A binder for this site on diphthine--ammonia ligase, from a Bacteroidales bacterium, had to cover methionine and aromatic side chains while accommodating the acids, bases and backbone groups among them. Burying nonpolar surface generally favors association, but burying a polar group without a partner is costly. All structures and binding outcomes described here were computed, and no affinity measurement backs them.

Target sequence: MKCLMSWSGGKDSALALYRCINDHNHNIVGLVTTINSSTNRVSMHGVALDVLKYQADAIGIPLHVITLPEKCSMDEYESIMGAFMSRMKQDGVEGVVFGDIFLEDIRKYRERQLEGIGITPIFPLWGLASAEVASQFLDNHFKSIITCVDSDLLDESFVGQFYTSAYIEKLPGGVDPCGENGEFHSFVTAGPIFQKPIEVKVISKIRKEYPNPQGGNPKTFWFADIAASK

Starting minibinder, 76 residues: MSLEEELKPLFESVIGYEDALESEENSDLFDEFMEAARSGDADELMIFFLEIGRMYLPDSQVKAIAKEAVKRVEES

The two are predicted to dock like this:
């Protein structure tokens, strides 16, 4: 099955890609990501596009970048994504792979959107325990750097560090070892999907506040902004 | 309480009330959101929280708001 990989550049996307490359039933012909045209980042304070391109080049799979306008409406998003997927179907794409592990409503949303256009969604990590995902990631010699932490749970010392067994052992009780509840995010720099490892460096750390969806005090996060080290 | 009333505070958490009302593009997005909320269009709401929300929030917060939105849809 000719497939695209929904690509974040993080641990879950990388492990999902690895599992699909080892599966003789899937042919991954491209990585797909969306960026905000005003920031050129995958999300607010997320990885910069040039760093993501550096990663994709080292993996050796073409990166499809879908640029969203600064003030993107829901109709505009649907139009842009619809046009992209129409082109991919003309090129023979039959499936899209996602790194989602257990959020049922996100999975159902992806299934409804893709199956409605005749594209098969694939979830290689679905139903694995977070500890097992972490174990497989590390045992397969992936390396990643932590780019974001929830500062209510993890102090500044947890951001900008490599994701290792020692890192996991230092996590406070109740923190998911994969950060699936949003506790932390990572960016992958090495592993079996890479033709060669990449080097990045932390160029700054910042702390930002955001509205709390539960109400009350703002949520705060520490970020490590990273750049390519060529 | 209507689903619209349950979800409006979450929109404000993503865009911010001041920004939602002072930009013509954000006003159009607000109208789209409120129509989706009134009609209970779960897929449109997920487009807003997951796909658009990451333009305003870090990935950590996007997951949190999406989970809260699902909870409020289920409870209304």
């Amino acid at each position: 099955m000719k497939c695209l990989m929904s690509w974040s550049g993080g641990k879950d996307s990388a492990l999902a890609l690895y599992r699909c490359i080892n599966d003789h039933n899937h042919n991954i012909v491209g990585l797909v990501t969306t960026i905000n045209s005003s920031t050129n980042r995958v999300s607010m304070h997320g990885v910069a596009l040039d760093v993501l391109k550096y990663q994709a080049d080292a993996i050796g799979i073409p990166l499809h970048v879908i640029t969203l306008p600064e003030k993107c409406s829901m109709d505009e998003y649907e139009s842009i994504m619809g046009a992209f997927m129409s082109r991919m179907k003309q090129d023979g794409v039959e499936g899209v792979v996602f790194g989602d592990i257990f959020l049922e409503d996100i999975r159902k949303y992806r299934e409804r959107q893709l199956e409605g256009i005749g594209i098969t969604p694939i979830f290689p990590l679905w139903g694995l325990a977070s500890a097992e995902v972490a174990s497989q990631f590390l045992d397969n010699h992936f390396k990643s750097i932590i780019t974001c932490v929830d500062s209510d749970l993890l102090d500044e010392s947890f951001v900008g560090q490599f994701y290792t067994s020692a890192y996991i052992e230092k996590l406070p009780g109740g923190v998911d070892p994969c950060g699936e509840n949003g506790e932390f995010h990572s960016f992958v720099t090495a592993g079996p999907i890479f033709q060669k490892p990449i080097e990045v460096k932390v160029i700054s750390k910042i702390r930002k506040e955001y509205p709390n969806p539960q109400g009350g005090n703002p949520k705060t996060f520490w970020f490590a902004d990273i750049a390519a080290s060529k | 309480m209507s689903l619209e009333e349950e979800l409006k505070p979450l929109f404000e958490s993503v865009i911010g009330y001041e920004d939602a009302l002072e930009s013509e593009e954000n006003s159009d997005l607000f109208d789209e959101f409120m129509e989706a909320a009134r009609s209970g269009d779960a897929d449109e709401l997920m487009i807003f929280f997951l796909e658009i929300g990451r333009m305003y929030l870090p990935d950590s917060q996007v997951k949190a708001i999406a989970k809260e939105a699902v909870k409020r849809v289920e409870e209304s």

In the starting model, the binder's third helix lay against target Met74, Tyr77 and Tyr109, while the following loop and fourth helix reached target Tyr210 and Phe221. Each mutant was made from, and compared with, the best design so far, called the template. All mutations were in the binder.

Glu51Tyr + Arg54Ala + Glu68Leu gave a large predicted loss in binding. Binder Glu51 had hydrogen-bonded to target Tyr77 and Tyr109; the tyrosine instead packed against them and bonded to target Arg110. Alanine lost the arginine's hydrogen bonds to target Thr34 and the Met44 backbone, and leucine lost the bond to target Gln214. The new contacts probably could not repay these polar losses.

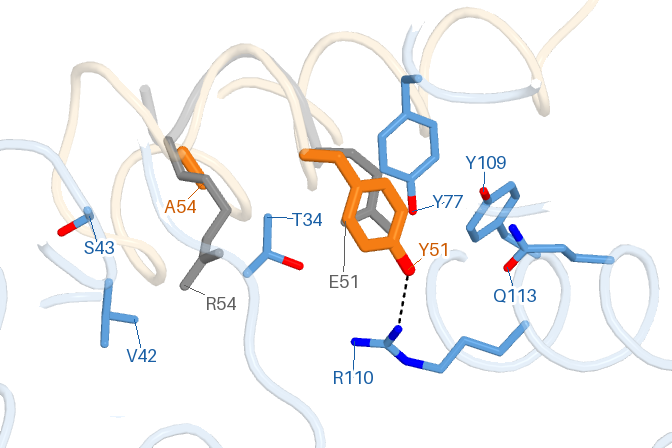
Glu51Tyr and Arg54Ala near target Thr34, Tyr77 and Tyr109, with old side chains gray, new ones orange and target residues blue. Each close-up shows one of several predicted models, with close polar atoms joined by dashes; the text follows the consensus of the predictions, so the two can differ.

Arg54Val + Met55Ile + Glu68Arg was predicted to impair binding severely. In the template, binder Met55 rested against target Asn36, Leu68, Glu70 and Cys72. The mutant could not be placed reliably, so its contacts were unknown, although adjacent beta-branched residues may have suited the end of the third helix poorly.

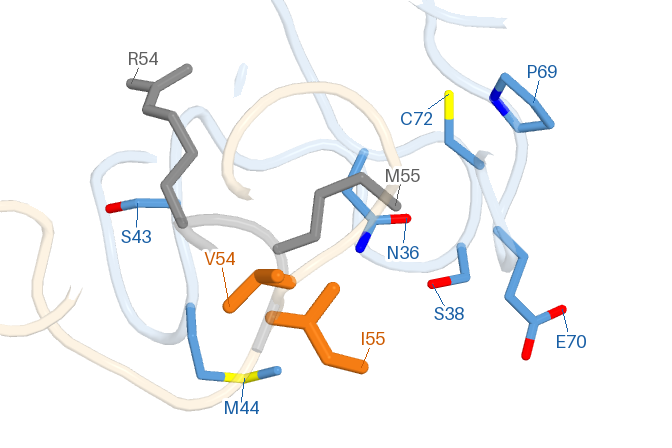
Met55Ile and Arg54Val overlaid on the template's pose, near target Asn36, Met44 and Cys72.

Glu51Phe + Gln61Lys + Glu68Asp brought a predicted loss. Phenylalanine still touched target Tyr77 but could not reproduce the glutamate's hydrogen bonds. The binder shifted, its position 61 leaving target Pro211, Lys219 and Phe221 for a salt bridge with target Asp150, while the aspartate found no lasting partner.

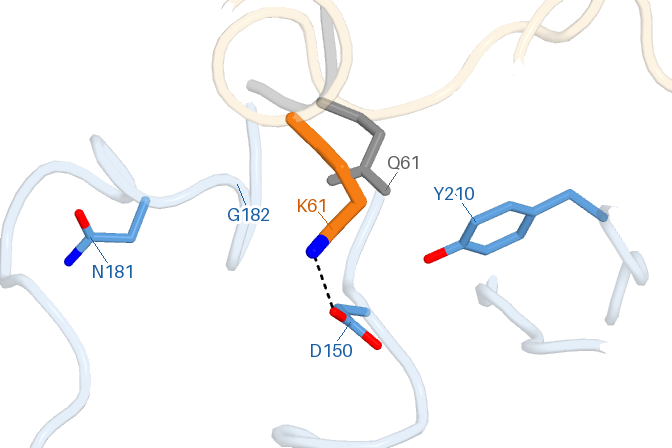
Gln61Lys near target Asp150 and Gly182, with the template overlaid on the mutant's pose.

For Glu44Arg + Glu51Trp + Asp59Arg, the predicted loss was large. Binder Glu44 had sat near the like-charged target Glu78, and binder Asp59 had hydrogen-bonded to target Ser43. No dependable binding mode emerged. A bulky tryptophan beside the target tyrosines was a plausible cause, but its effect could not be separated from the charge reversals.

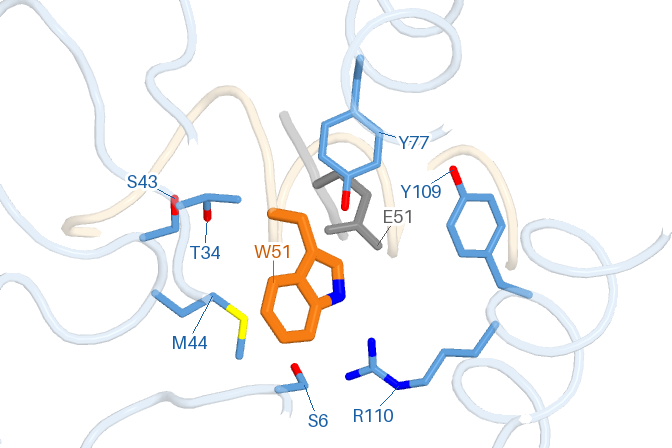
Glu51Trp among target Tyr77, Tyr109 and Arg110.

Met46Leu + Ile52Leu + Ala64Lys was predicted to weaken binding greatly. Binder Leu46 kept target Tyr109 but lost Asp105, while binder Leu52 added target Tyr77 to the existing packing on Cys72 and Met74. The new lysine approached target Lys219, and hydrogen bonds to the backbones of target Asp75 and Pro213 disappeared. Repulsion may have contributed, but these modest changes did not clearly explain so large a loss.

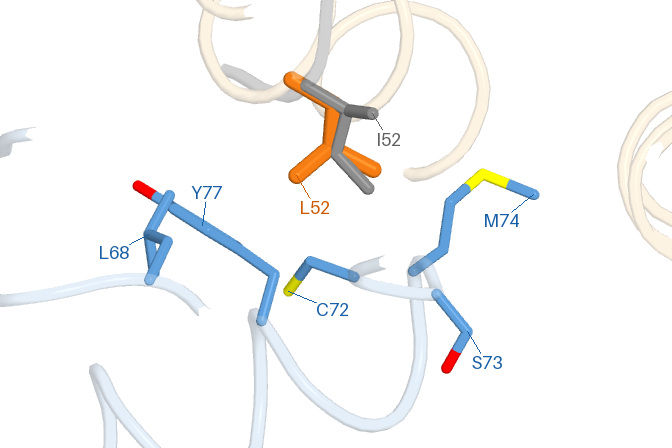
Ile52Leu beside target Cys72, Met74 and Tyr77.

A large predicted loss followed Glu25Phe + Glu44Asp + Leu50His. Binder Glu25 had lain against target Lys71, and binder Leu50 against target Ile106 and Tyr109. The mutant's placement was uncertain. Histidine may have been too polar for the leucine's patch, and aspartate retained the negative charge at position 44.

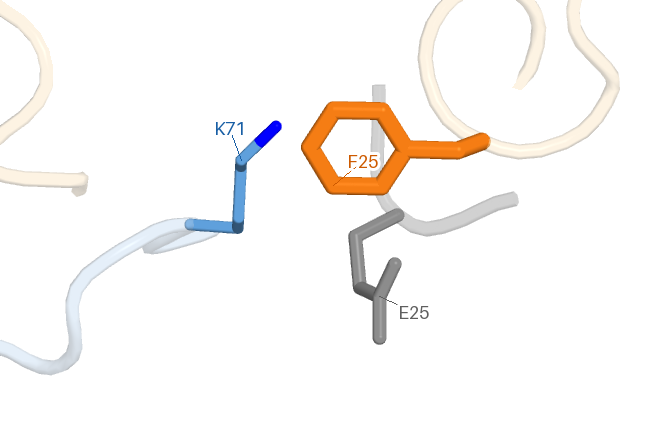
Glu25Phe overlaid on the template's pose, beside target Lys71.

With Glu51Leu + Leu57Met + Ala64Glu, predicted binding fell sharply. Leucine could not supply the glutamate's hydrogen bonds to the target tyrosines, and methionine replaced a loop residue that had touched target Tyr210. Binder Ala64 had made no lasting contact. The modelled complex was too uncertain to show which mutation mattered.

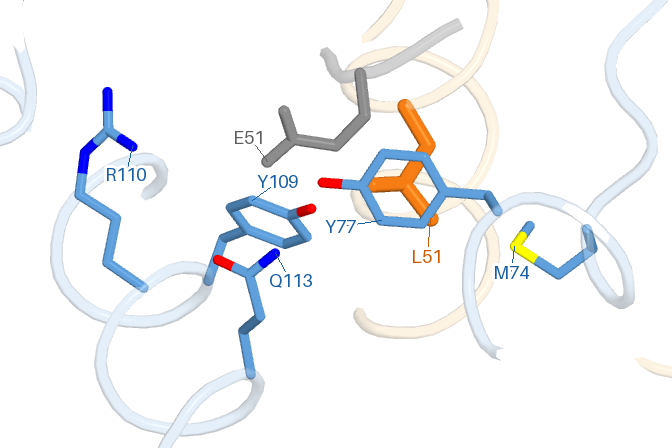
Glu51Leu near target Tyr77, Tyr109 and Arg110.

Arg54Lys + Met55Tyr + Ser60Gly left predicted binding about the same. Lysine preserved the hydrogen bonds to target Thr34 and the Met44 backbone. Tyrosine gave up target Glu70 and Cys72 but spread across Ile35, Asn36, Val42, Ser43 and Leu68, also bonding to Thr34 and the Ile35 backbone. Glycine lost the serine's bond to the backbone of target Gly182. Gains and losses may have cancelled, and the template was retained.

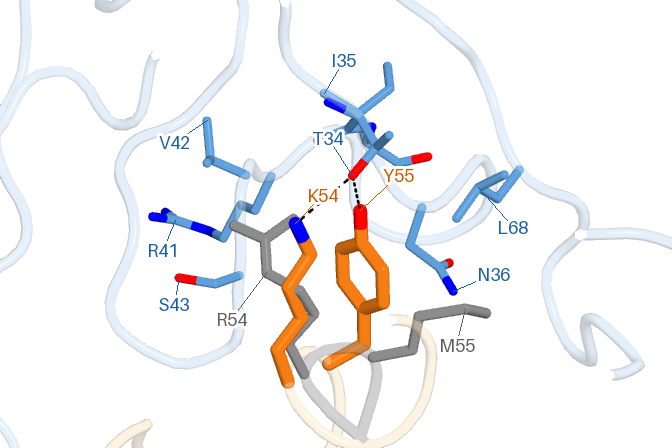
Met55Tyr and Arg54Lys near target Thr34, Ile35, Asn36 and Ser43.

Asp43Tyr + Asp59Thr + Gln61Leu was predicted to impair binding heavily. The mutations removed, respectively, a salt bridge to target Arg112, a hydrogen bond to target Ser43 and another to the backbone of target Pro211. The binder moved and each new side chain found packing, which apparently did not substitute for those polar pairings.

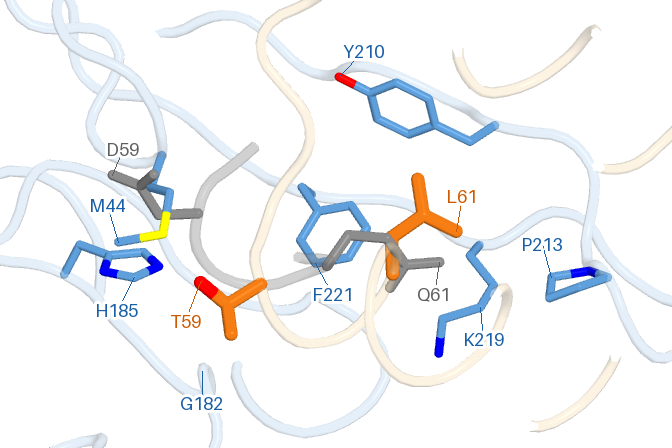
Gln61Leu and Asp59Thr near target Gly182, Tyr210, Lys219 and Phe221.

Phe48Trp + Leu57Ala + Pro58Lys produced a large predicted loss. Binder Phe48 had covered target Met74, while binder Leu57 and Pro58 together met target Tyr210, Phe221 and Phe223. No trustworthy arrangement was found for the mutant. Trimming the leucine and exchanging a rigid proline for a flexible, charged residue may have spoiled the loop's fit to this aromatic surface.

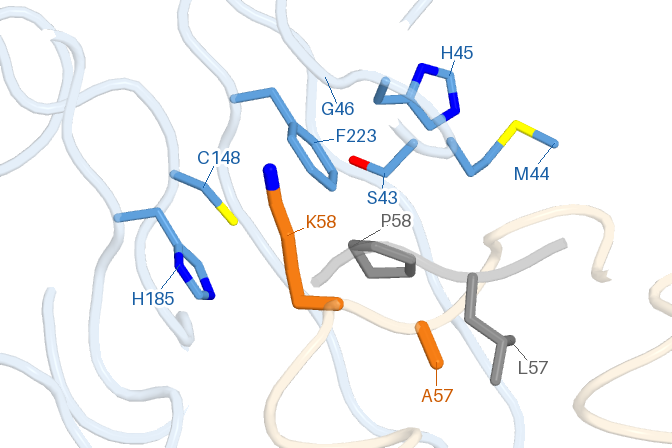
Pro58Lys and Leu57Ala overlaid on the template's pose, near target Met44, His185 and Phe223.

Ile52Gln + Leu57Met + Ser60His was expected to bind far more weakly. Its contacts could not be assigned with confidence. Glutamine put a polar amide where isoleucine had met target Cys72 and Met74, and histidine may have been too large for the serine's place against target Gly182.

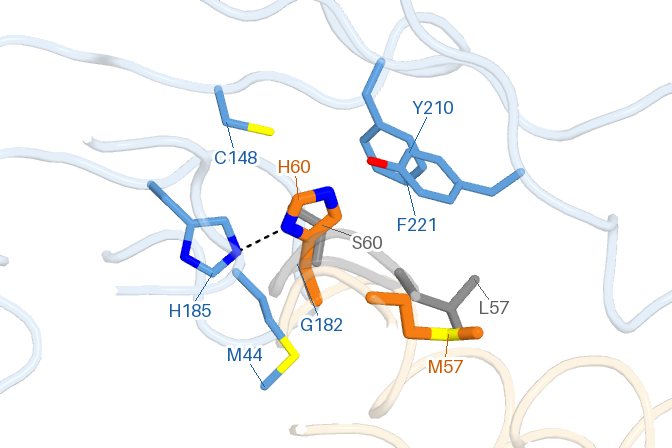
Ser60His and Leu57Met near target Gly182, His185 and Tyr210.

Ala42Thr + Glu44Arg + Ala64Lys was predicted to improve binding and became the template. Where binder Glu44 had faced a like charge, arginine formed salt bridges with target Asp75 and Glu78 and leaned on Met74. Neither of the other new residues held a steady contact, so the charge reversal was the likeliest cause, though it was not isolated. Glu44Arg and Ala64Lys had each appeared in a losing mutant, a reminder that a combination's outcome need not apply to every mutation in it.

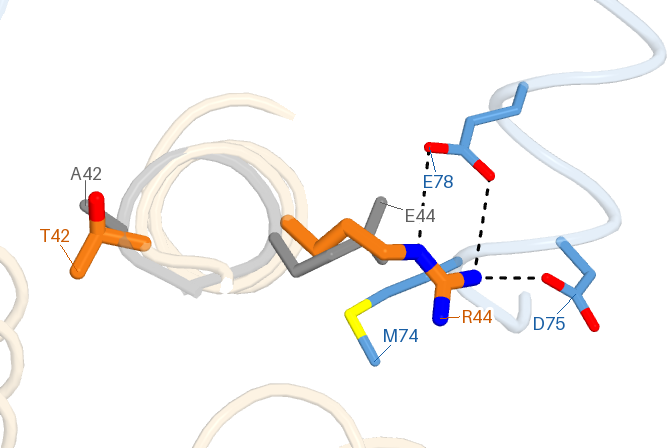
Glu44Arg and Ala42Thr with target Met74, Asp75 and Glu78.

On this template, Glu32Gly + Phe48Leu + Glu51Asp gave a large predicted loss. Despite lying near an acid, binder Glu32 had hydrogen-bonded to the backbones of target Met74 and Asp75; glycine only grazed Met74. Leucine kept the contact with target Met74 and added Tyr77. Aspartate still bonded to target Tyr77 but lost Tyr109 and the salt bridge to Arg110 that glutamate made in this template, suggesting that reach mattered as well as charge.

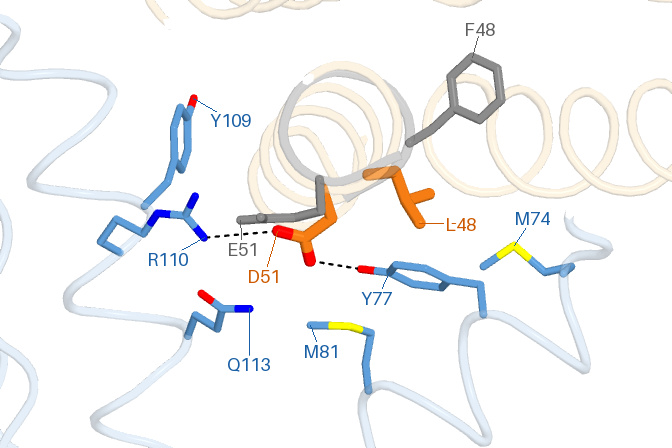
Glu51Asp and Phe48Leu near target Met74, Tyr77, Tyr109 and Arg110.

Pro9Lys + Glu51Gln + Ile52Phe was predicted to impair binding greatly. Glutamine, as long as glutamate but neutral, kept target Tyr77 while losing Tyr109 and Arg110, which pointed to a role for the carboxylate. Phenylalanine exchanged target Ser73 for Cys72, and binder Ile47 lost its contact with target Met74. Binder position 9 only brushed target Pro213, before and after.

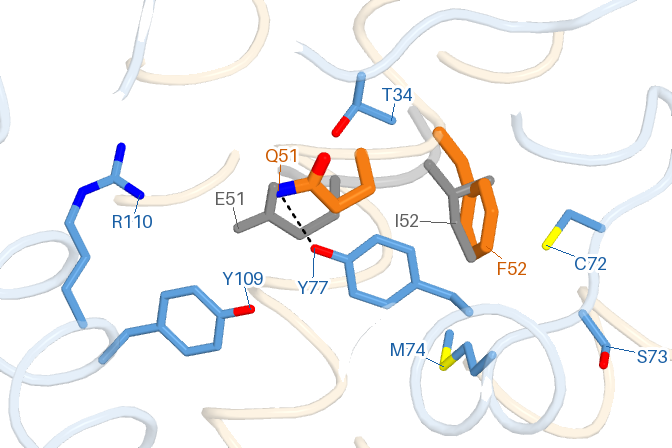
Ile52Phe and Glu51Gln near target Cys72, Met74, Tyr77 and Tyr109.

Ile15Met + Met55Phe + Leu57Val yielded a predicted gain, and all three mutations were carried forward. In the template, binder Met55 touched target Thr34, Ile35 and Asn36; phenylalanine kept these and extended to Val42, Ser43 and Leu68. Valine maintained the packing on target Tyr210, and the new methionine scarcely reached target Lys71. Binder Asn26 and Asp59 gained hydrogen bonds to target Lys71 and His45, respectively. Fuller packing by the ring probably helped, although tyrosine had covered similar ground without a net gain alongside different mutations.

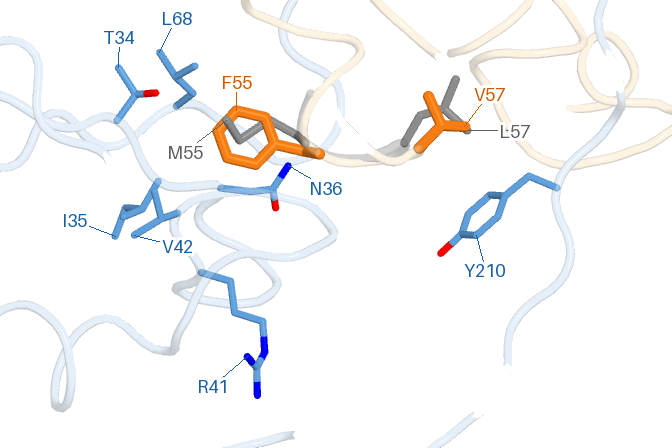
Met55Phe and Leu57Val near target Thr34, Ile35, Val42, Leu68 and Tyr210.

Ser23Asp + Gln61Tyr + Glu74Arg made no clear difference to predicted binding and was not adopted. Tyrosine retained target Lys219 and Phe221 and added a hydrogen bond to the Pro211 backbone. Arginine gained a salt bridge with target Asp105, while binder position 23 remained without a partner. Packing lost elsewhere, on target Lys71, Ile106 and Met44, may have offset these additions.

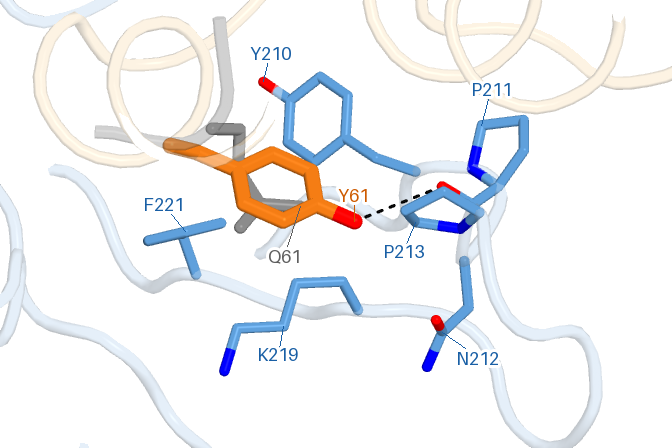
Gln61Tyr beside target Pro211, Lys219 and Phe221.

The best design overall carried Ile15Met + Ala42Thr + Glu44Arg + Met55Phe + Leu57Val + Ala64Lys. It was predicted to bind better than the starting design, and its interface was modelled with confidence.

Final sequence: MSLEEELKPLFESVMGYEDALESEENSDLFDEFMEAARSGDTDRLMIFFLEIGRFYVPDSQVKKIAKEAVKRVEES

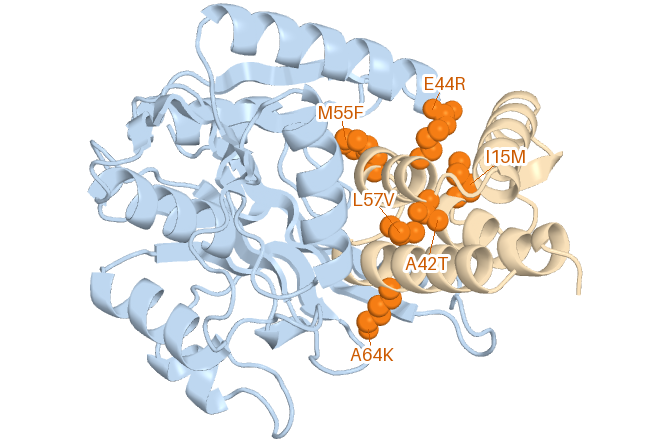
The whole final complex, with the target pale blue, the binder pale orange and side chains that differ from the start as orange spheres.

Because mutations always came in groups, the preferences at single positions remained inferences. The predictions favored a third helix with nonpolar side chains at binder positions 46, 47, 48, 50 and 52, covering target Met74, Tyr77, Ile106 and Tyr109. Around that patch they favored complementary charges, with binder Arg44 facing target Asp75 and Glu78 and binder Asp43 facing target Arg112. Binder Glu51 supplied hydrogen bonds to the target tyrosines, and binder Glu32 to the target backbone.

Further along the binder, the predictions favored arginine or lysine at 54, an aromatic ring at 55 against target Ile35, Val42 and Leu68, and valine or leucine at 57 followed by proline against target Tyr210 and Phe221. Aspartate at 59, a small residue at 60, and glutamine or tyrosine at 61 were compatible with this arrangement. The changes to avoid were those seen only in mutants with predicted losses, chiefly replacing binder Glu51 or Ile52, putting a small nonpolar residue at 54, introducing polar side chains at 50 or 58, and giving up the acids at 32, 43 or 59.